The target is cytosine deaminase.

Target sequence: MAIESHHFDFMLEAIREAEASIAQGGLPIGAVLTRDNKIIARGHNNRVQENNPILHGEMSCLREAGAISFHDTVMYTTLSPCSMCAGALGLFKVKLVVIGESVTFEGSKDILDKFGIPWIDLADERSITMMKNWRSIPANERLWQGDIGN

Starting minibinder sequence: SLADYFEGTRDTLRQQAREDPAGFPGEVATVRARFQSRIANDGAQRRFFEELLAALEEVAAEFQ

The predicted pose of the binder on its target:
Amino acid sequence: MAIESHHFDFMLEAIREAEASIAQGGLPIGAVLTRDNKIIARGHNNRVQENNPILHGEMSCLREAGAISFHDTVMYTTLSPCSMCAGALGLFKVKLVVIGESVTFEGSKDILDKFGIPWIDLADERSITMMKNWRSIPANERLWQGDIGN
Amino acid sequence: SLADYFEGTRDTLRQQAREDPAGFPGEVATVRARFQSRIANDGAQRRFFEELLAALEEVAAEFQ
């Protein structure tokens, strides 16, 4: 499946969600959900904001979307999904997952594959740089390690 | 457009070079290896990553 310019346009919106999280003192992992090339939900990691470890960017975005059919939706996430989020995306049969980067965290592409959910990894330098810069602060690195179960 | 994305990538790399000139050559090496790996291993996206690599080398030349 080919990378197209609209993938980066929606990834920019996911990055803006991640930046909103930073402004709130949280982890810079953002997501947007689209249908028919329109954003229908958006969100960011809320581990810090809501004191809730399961509110990863993708989970916050799914919560915002509500109890809808996800079969025709595309999830844009700034960082490769963890096993929890990949399981949710697989369970609800999201049409496509567009990943900003997997340099910071390889994630669970294997789980997406097991559910037959296609994905594209953009290797978006904006997403990579955002995480790298944020993690360079030791307190933020501790938050990151906690968010991936360490 | 993809052209806008490639220009944004160059701008991000230029910012990194200005903020940490001592570390930039190491960053270039890391990013080059990443793009080369995708070129070698991701046939569907090969042309896209070839253009990213060209953008990286353009910026690297600016800061030699």

All structures here are modelled, so read every effect on binding as a prediction, not a measurement.

Q: Would a binder carrying F35R bind the target less well than the starting design?

A: Yes, less well, by prediction. On binder helix 2, F35 rests against target E125. Arginine might seem a natural partner for that acid, yet the candidate has no reliable bound arrangement, which suggests that the ring's packing is worth more than added charge. The starting design remains the template, the best design so far, on which the next candidate is built.

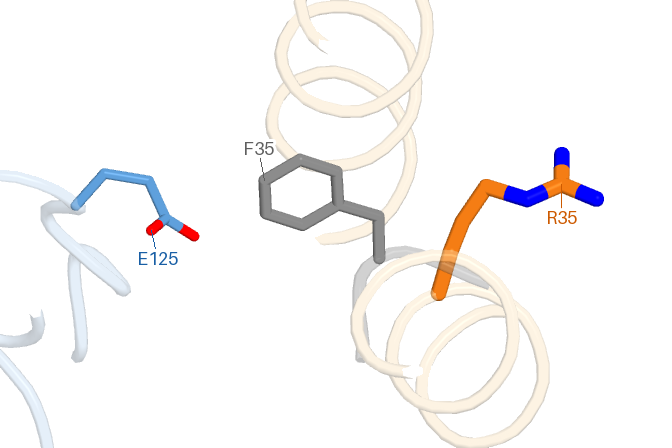
F35R laid onto the template's pose beside target E125, with the old side chain gray, the new one orange and the target residue blue. The close-ups each come from a single predicted structure, whose polar contacts are dashed; a bond that most other predictions lack is treated as absent in the text.

Q: Can the R38H candidate out-bind the template?

A: No, it is predicted to fall far short. R38, on binder helix 2, holds target D121 through a salt bridge and a hydrogen bond to its backbone. Histidine is shorter and mostly uncharged, so it probably cannot do the same work, and the binder's placement becomes uncertain. R38 stays.

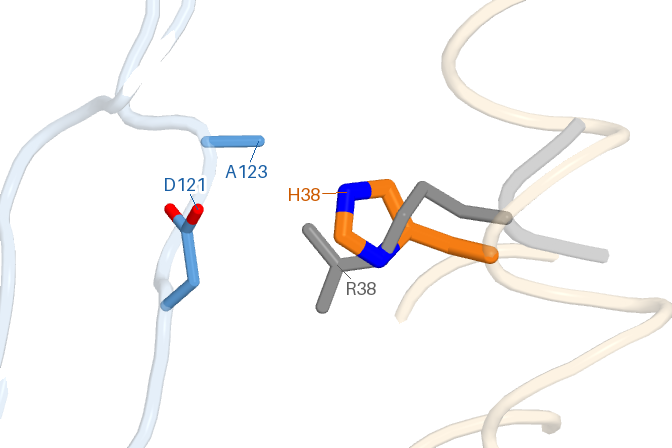
R38H with target D121 and A123.

Q: Briefly: R34N and binding?

A: It severely impairs predicted binding. R34, also on binder helix 2, lies against target V103 and I128 and forms a salt bridge with target E125. Asparagine has neither the reach nor the charge, a likely reason why no dependable complex emerges. The template is unchanged.

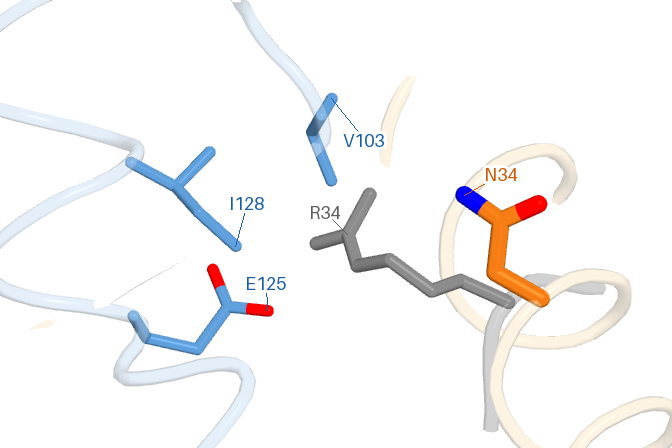
R34N laid onto the template's pose, with target V103, E125 and I128.

Q: Does the R34M candidate hold on to the target more tightly?

A: Seemingly not; its modelled grip loosens greatly, and where it sits is unclear. Methionine could in principle cover target V103 and I128, but cannot replace the salt bridge to E125. Together with R34N, this suggests that the position needs both length and positive charge. The template keeps R34.

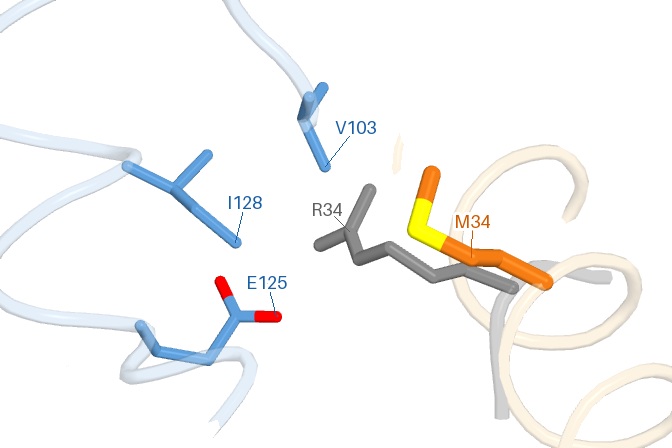
R34M laid onto the template's pose, with target V103, E125 and I128.

Q: What happens to binding when the binder carries Q45N?

A: Binding is predicted to improve greatly. In the binder loop before helix 3, either amide hydrogen-bonds to the backbone of target M1 and I3 and nestles against A2 and I3. These unchanged contacts do not explain the gain, though a shorter side chain may give up less freedom on binding. This candidate becomes the template.

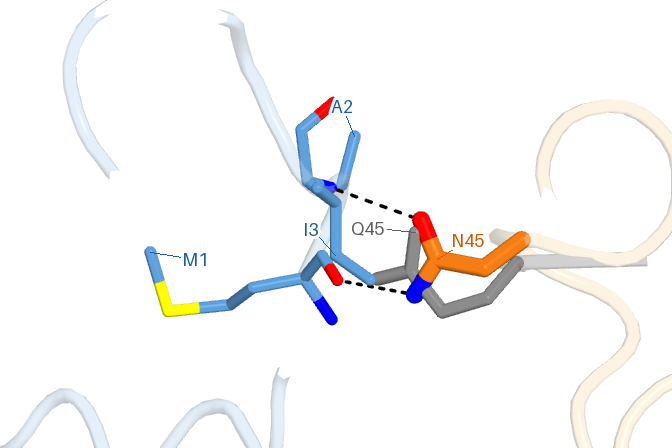
Q45N with target M1, A2 and I3.

Q: Could you say whether V31N is a favourable substitution for binding?

A: It is predicted to be unfavourable. Valine and asparagine alike only graze target E125 from binder helix 2, but the nearby binder R34 loses its salt bridge to that glutamate. The cost may therefore come from disturbing a neighbour. V31 stays.

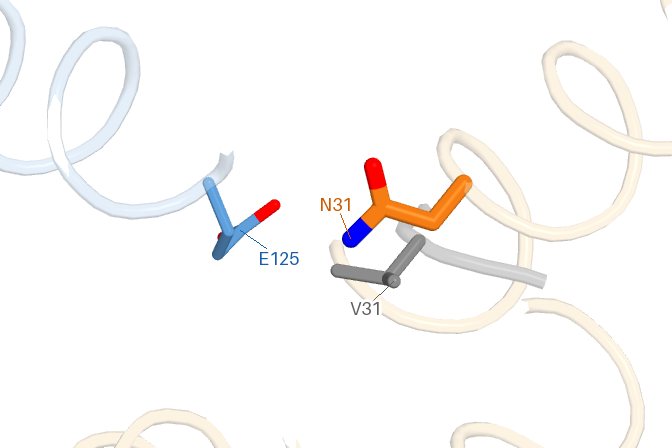
V31N with target E125.

Q: Would a candidate with Y5F, E27Y, G43P and N45Q bind less well than the template?

A: Yes, far less well in the model. On binder helix 1, F5 keeps the tyrosine's contact with target F8 but not with R126. On helix 2, binder Y27 hydrogen-bonds to target E125, removing a close pairing of like charges but giving up the salt bridge to target K132. Binder loop position 43 makes no lasting contact either way. Binder Q45 keeps the backbone hydrogen bonds but stops packing against target A2, and binder F49 leaves target I3. Reversing Q45N plausibly contributes, but the effects cannot be separated. None is carried forward.

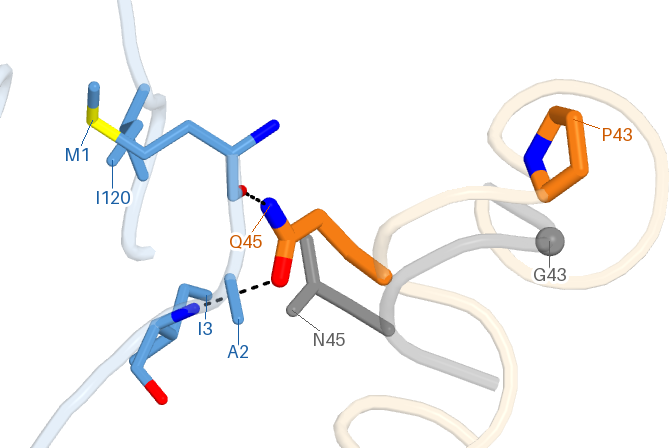
N45Q and G43P with target M1, A2, I3 and I120.

Q: Can the R38P candidate out-bind the template?

A: No, its computed binding falls far short, with no clear way of docking. Proline cannot reproduce arginine's bonds to target D121 and may also distort binder helix 2. R38 stays.

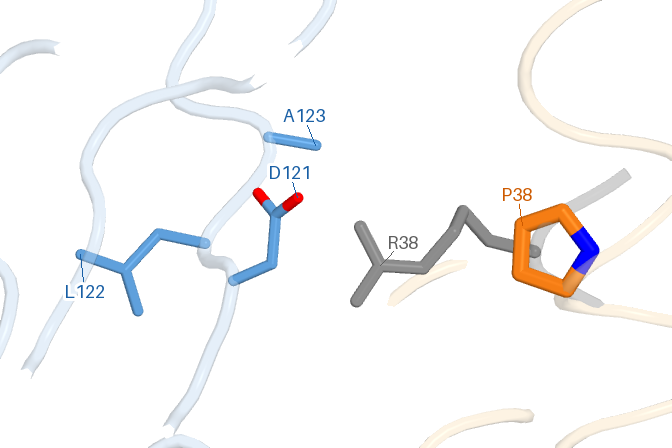
R38P laid onto the template's pose, with target D121, L122 and A123.

Q: Briefly: F48L and binding?

A: It greatly improves predicted binding. On binder helix 3, leucine covers target I3 and F8, as phenylalanine does. Elsewhere, binder S1 gains a backbone hydrogen bond to target D9, and binder Q16 gains packing against target T129 and a hydrogen bond to N133, while binder R38 loses its salt bridge to target D121. The smaller side chain perhaps lets the whole binder settle differently. This candidate becomes the template.

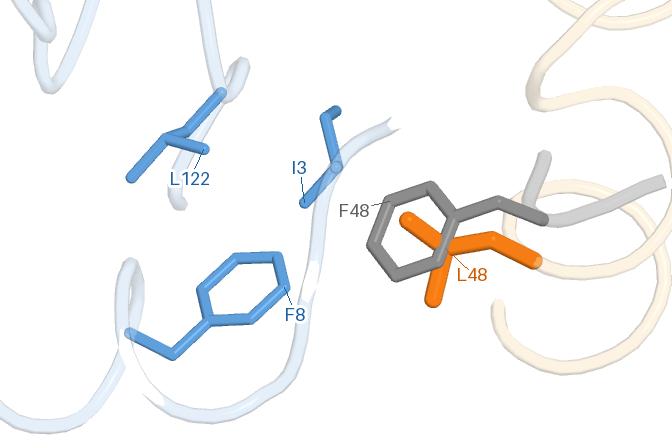
F48L with target I3, F8 and L122.

Q: Does a candidate with Y5K, Q16L, R34W and L48K hold on more tightly?

A: Seemingly not; its predicted grip loosens sharply, leaving no trustworthy placement. Lysines replace binder Y5 and L48, which both cover the hydrophobic target F8. Binder L16 cannot make glutamine's hydrogen bond to target N133, nor binder W34 the salt bridge to target E125. Any of these could hurt, and none is kept.

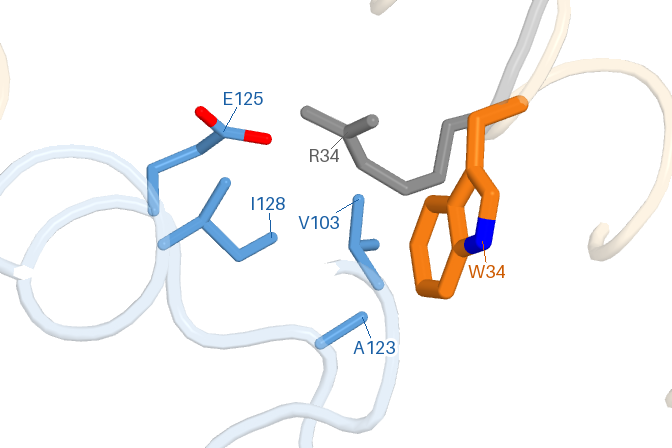
R34W laid onto the template's pose, with target V103, A123, E125 and I128.

Q: What happens to binding when the binder carries Y5D?

A: Binding is expected to deteriorate badly. Binder Y5 spreads across target F8, D124 and R126. Aspartate removes that broad surface and would bring a negative charge near D124, which may be why the candidate finds no convincing fit. Y5 stays.

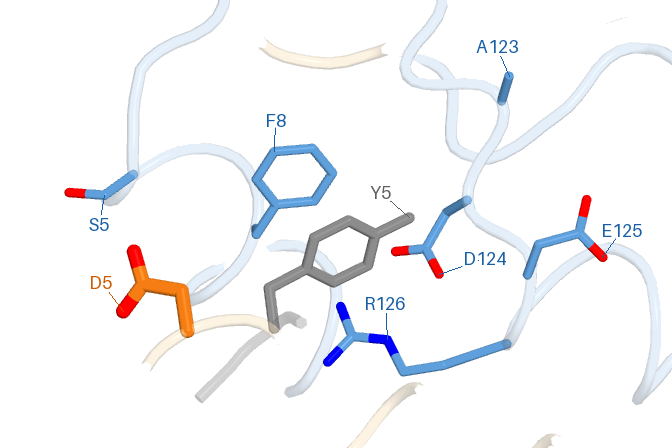
Y5D laid onto the template's pose, with target S5, F8, A123, D124, E125 and R126.

Q: Is the combination of F6L, Q16T, E19Q and F35Y favourable for binding?

A: Yes, the prediction is favourable. On binder helix 1, position 6 has no lasting target contact before or after, and position 19 only brushes target N133 either way. Binder T16 loses the hydrogen bond to N133 and just grazes target T129. On helix 2, binder Y35 skims target A123 and E125, where phenylalanine packs against E125. Binder L2 also comes away from target S5 and F8. These thinner contacts do not explain the gain, and no single substitution can take the credit. All four enter the template.

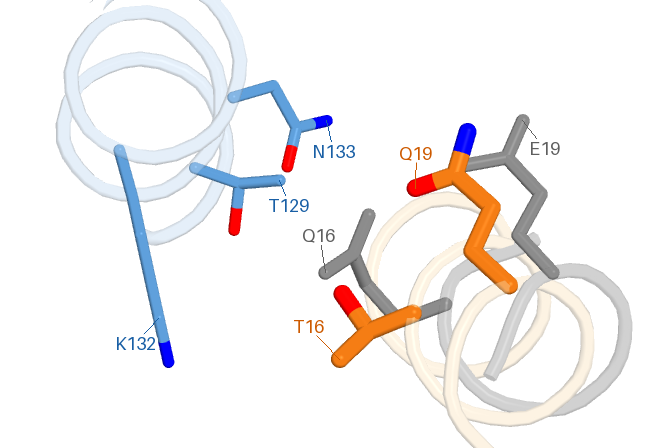
Q16T and E19Q with target T129, K132 and N133.

Q: Would the Y35N candidate bind less well than the template?

A: Yes, much less well, as computed. Asparagine gains a hydrogen bond to target E125, and binder E27 no longer crowds that like charge. However, binder T12 loses its packing against E125, binder F49 leaves target I3, and binder D4 approaches the similarly negative target D9. As with F35R, removing the ring may change how the binder sits. Y35 stays.

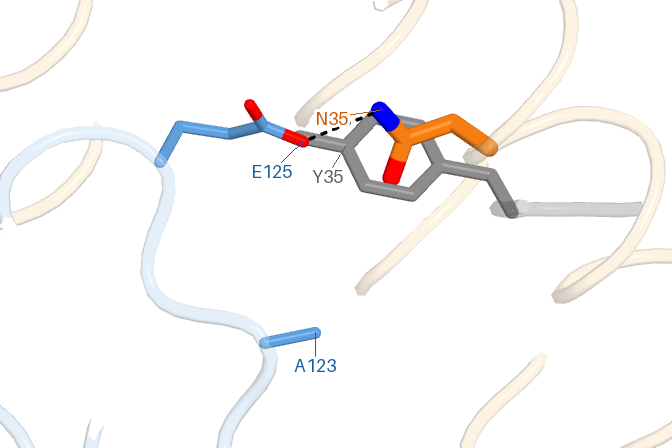
Y35N with target A123 and E125.

Q: Can the G8E candidate out-bind the template?

A: No, the prediction is a tie. G8, on binder helix 1, hardly reaches target R126, whereas glutamate lies against it and forms a salt bridge. Binder Y5 gains a hydrogen bond to the backbone of target E125, but binder S1 loses its bond to target D9. The changes may cancel, or the new charge pair may be worth little in water. The template keeps G8.

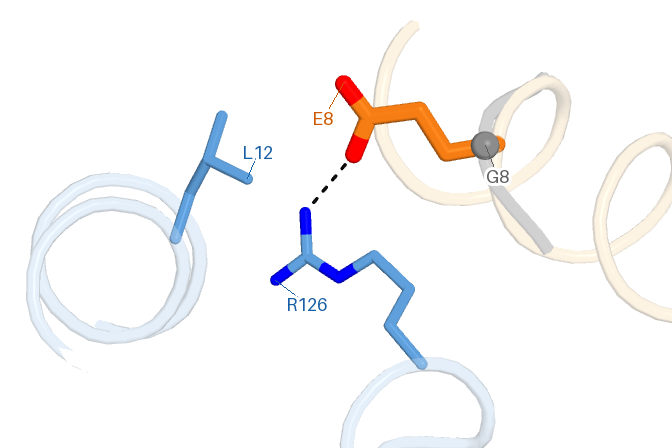
G8E with target L12 and R126.

Q: Briefly: Y5V, Q15G, V31Y and N45L together, and binding?

A: They heavily impair predicted binding, and no well-defined complex results. Binder V5 offers target F8 less surface than tyrosine, and the binder's L45 side chain cannot hydrogen-bond to target M1 and I3. Binder Q15 and V31 only skim target N133 and E125, respectively, but glycine may weaken helix 1 and tyrosine may crowd the interface. The causes are not isolated, and the template is unchanged.

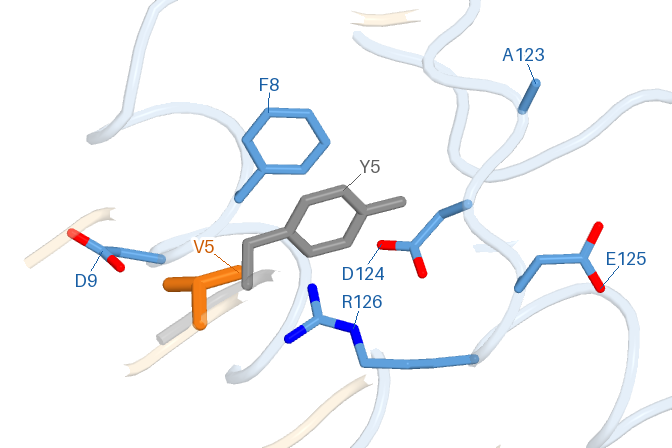
Y5V laid onto the template's pose, with target F8, D9, A123, D124, E125 and R126.

Q: Does the N45G candidate hold on to the target more tightly?

A: Seemingly not; its modelled grip loosens. Glycine loses the loop's hydrogen bonds to target M1 and I3 and its packing against A2, keeping only a glancing contact with I3. Binder F49 also leaves I3. Binder L2 regains target F8, and binder Y35 packs against and hydrogen-bonds to target E125, but these gains apparently do not compensate. N45 stays.

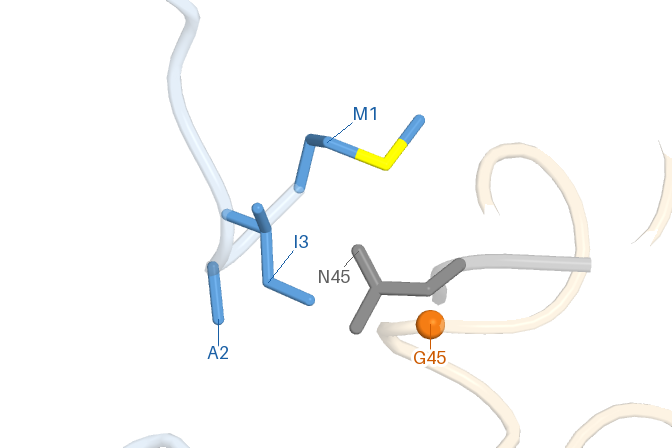
N45G with target M1, A2 and I3.

Q: What happens to binding when the binder carries A44M?

A: Predicted binding stays about level. A44, in the binder loop, scarcely meets target M1 and A2, while methionine lies against both. Extra contact with a potentially mobile chain end may only just repay the cost of ordering a flexible side chain. The template keeps A44.

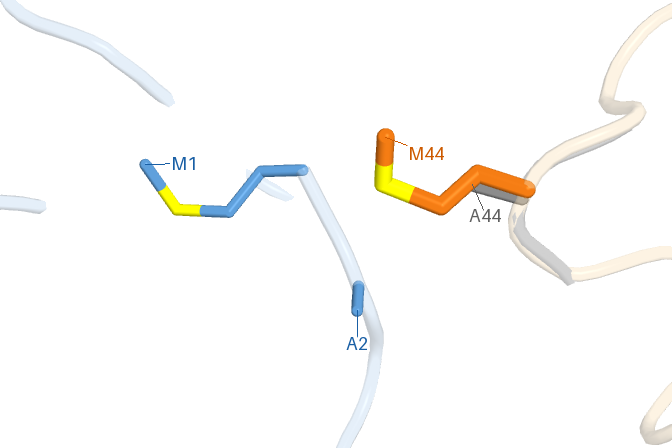
A44M with target M1 and A2.

Q: Could you say whether L13K, R38M, N45A and F49D together favour binding?

A: They are predicted to be highly unfavourable, and the binder's position is unresolved. The side chains of binder M38 and A45 cannot make the template's hydrogen bonds to the target backbone at D121, M1 and I3. Binder D49 puts a charge where phenylalanine on helix 3 covers target I3 and A123. Binder L13 only brushes target E125, though lysine there might unsettle the packing of helix 1. The blame cannot be divided, and none is kept.

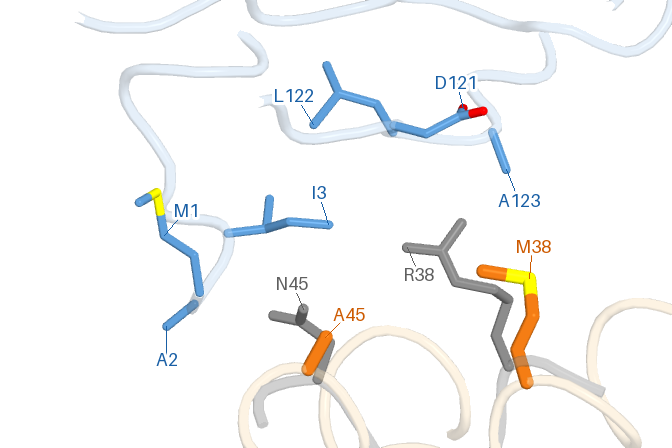
R38M and N45A laid onto the template's pose, with target M1, A2, I3, D121, L122 and A123.

The best design overall carries F6L, Q16T, E19Q, F35Y, Q45N and F48L. It is predicted to bind far better than the starting design, with a confidently modelled interface.

Final sequence: SLADYLEGTRDTLRQTARQDPAGFPGEVATVRARYQSRIANDGANRRLFEELLAALEEVAAEFQ

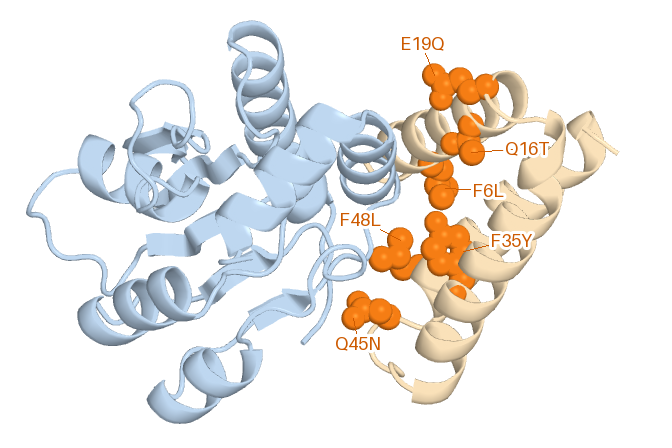
The whole final complex, with the target pale blue, the binder pale orange and side chains that differ from the start as orange spheres.

The predictions favour a binder that grips both the target's N-terminal segment and its stretch from D121 to K132. At binder position 45 they prefer asparagine, a short amide that hydrogen-bonds to the backbone of target M1 and I3. Binder Y5, L48 and F49 supply aromatic or nonpolar cover for target I3, F8 and A123, with leucine much preferred to phenylalanine at 48.

On binder helix 2, they favour arginine at 34, reaching target V103 and E125, arginine at 38, reaching the backbone of target D121, and an aromatic ring at 35. Binder S1, T12 and E27 add contacts with target D9, T129 and K132, respectively, though none is tested alone.

The predictions argue against replacing either arginine, removing the ring at binder position 5 or 35, putting asparagine at 31, or lengthening or removing the side chain at 45. Charges at binder 48 and 49 also look unwelcome, though they appear only in combined substitutions. Extra contacts at binder 8 or 44 bring no clear predicted gain, so judge each substitution by its effect on the whole interface.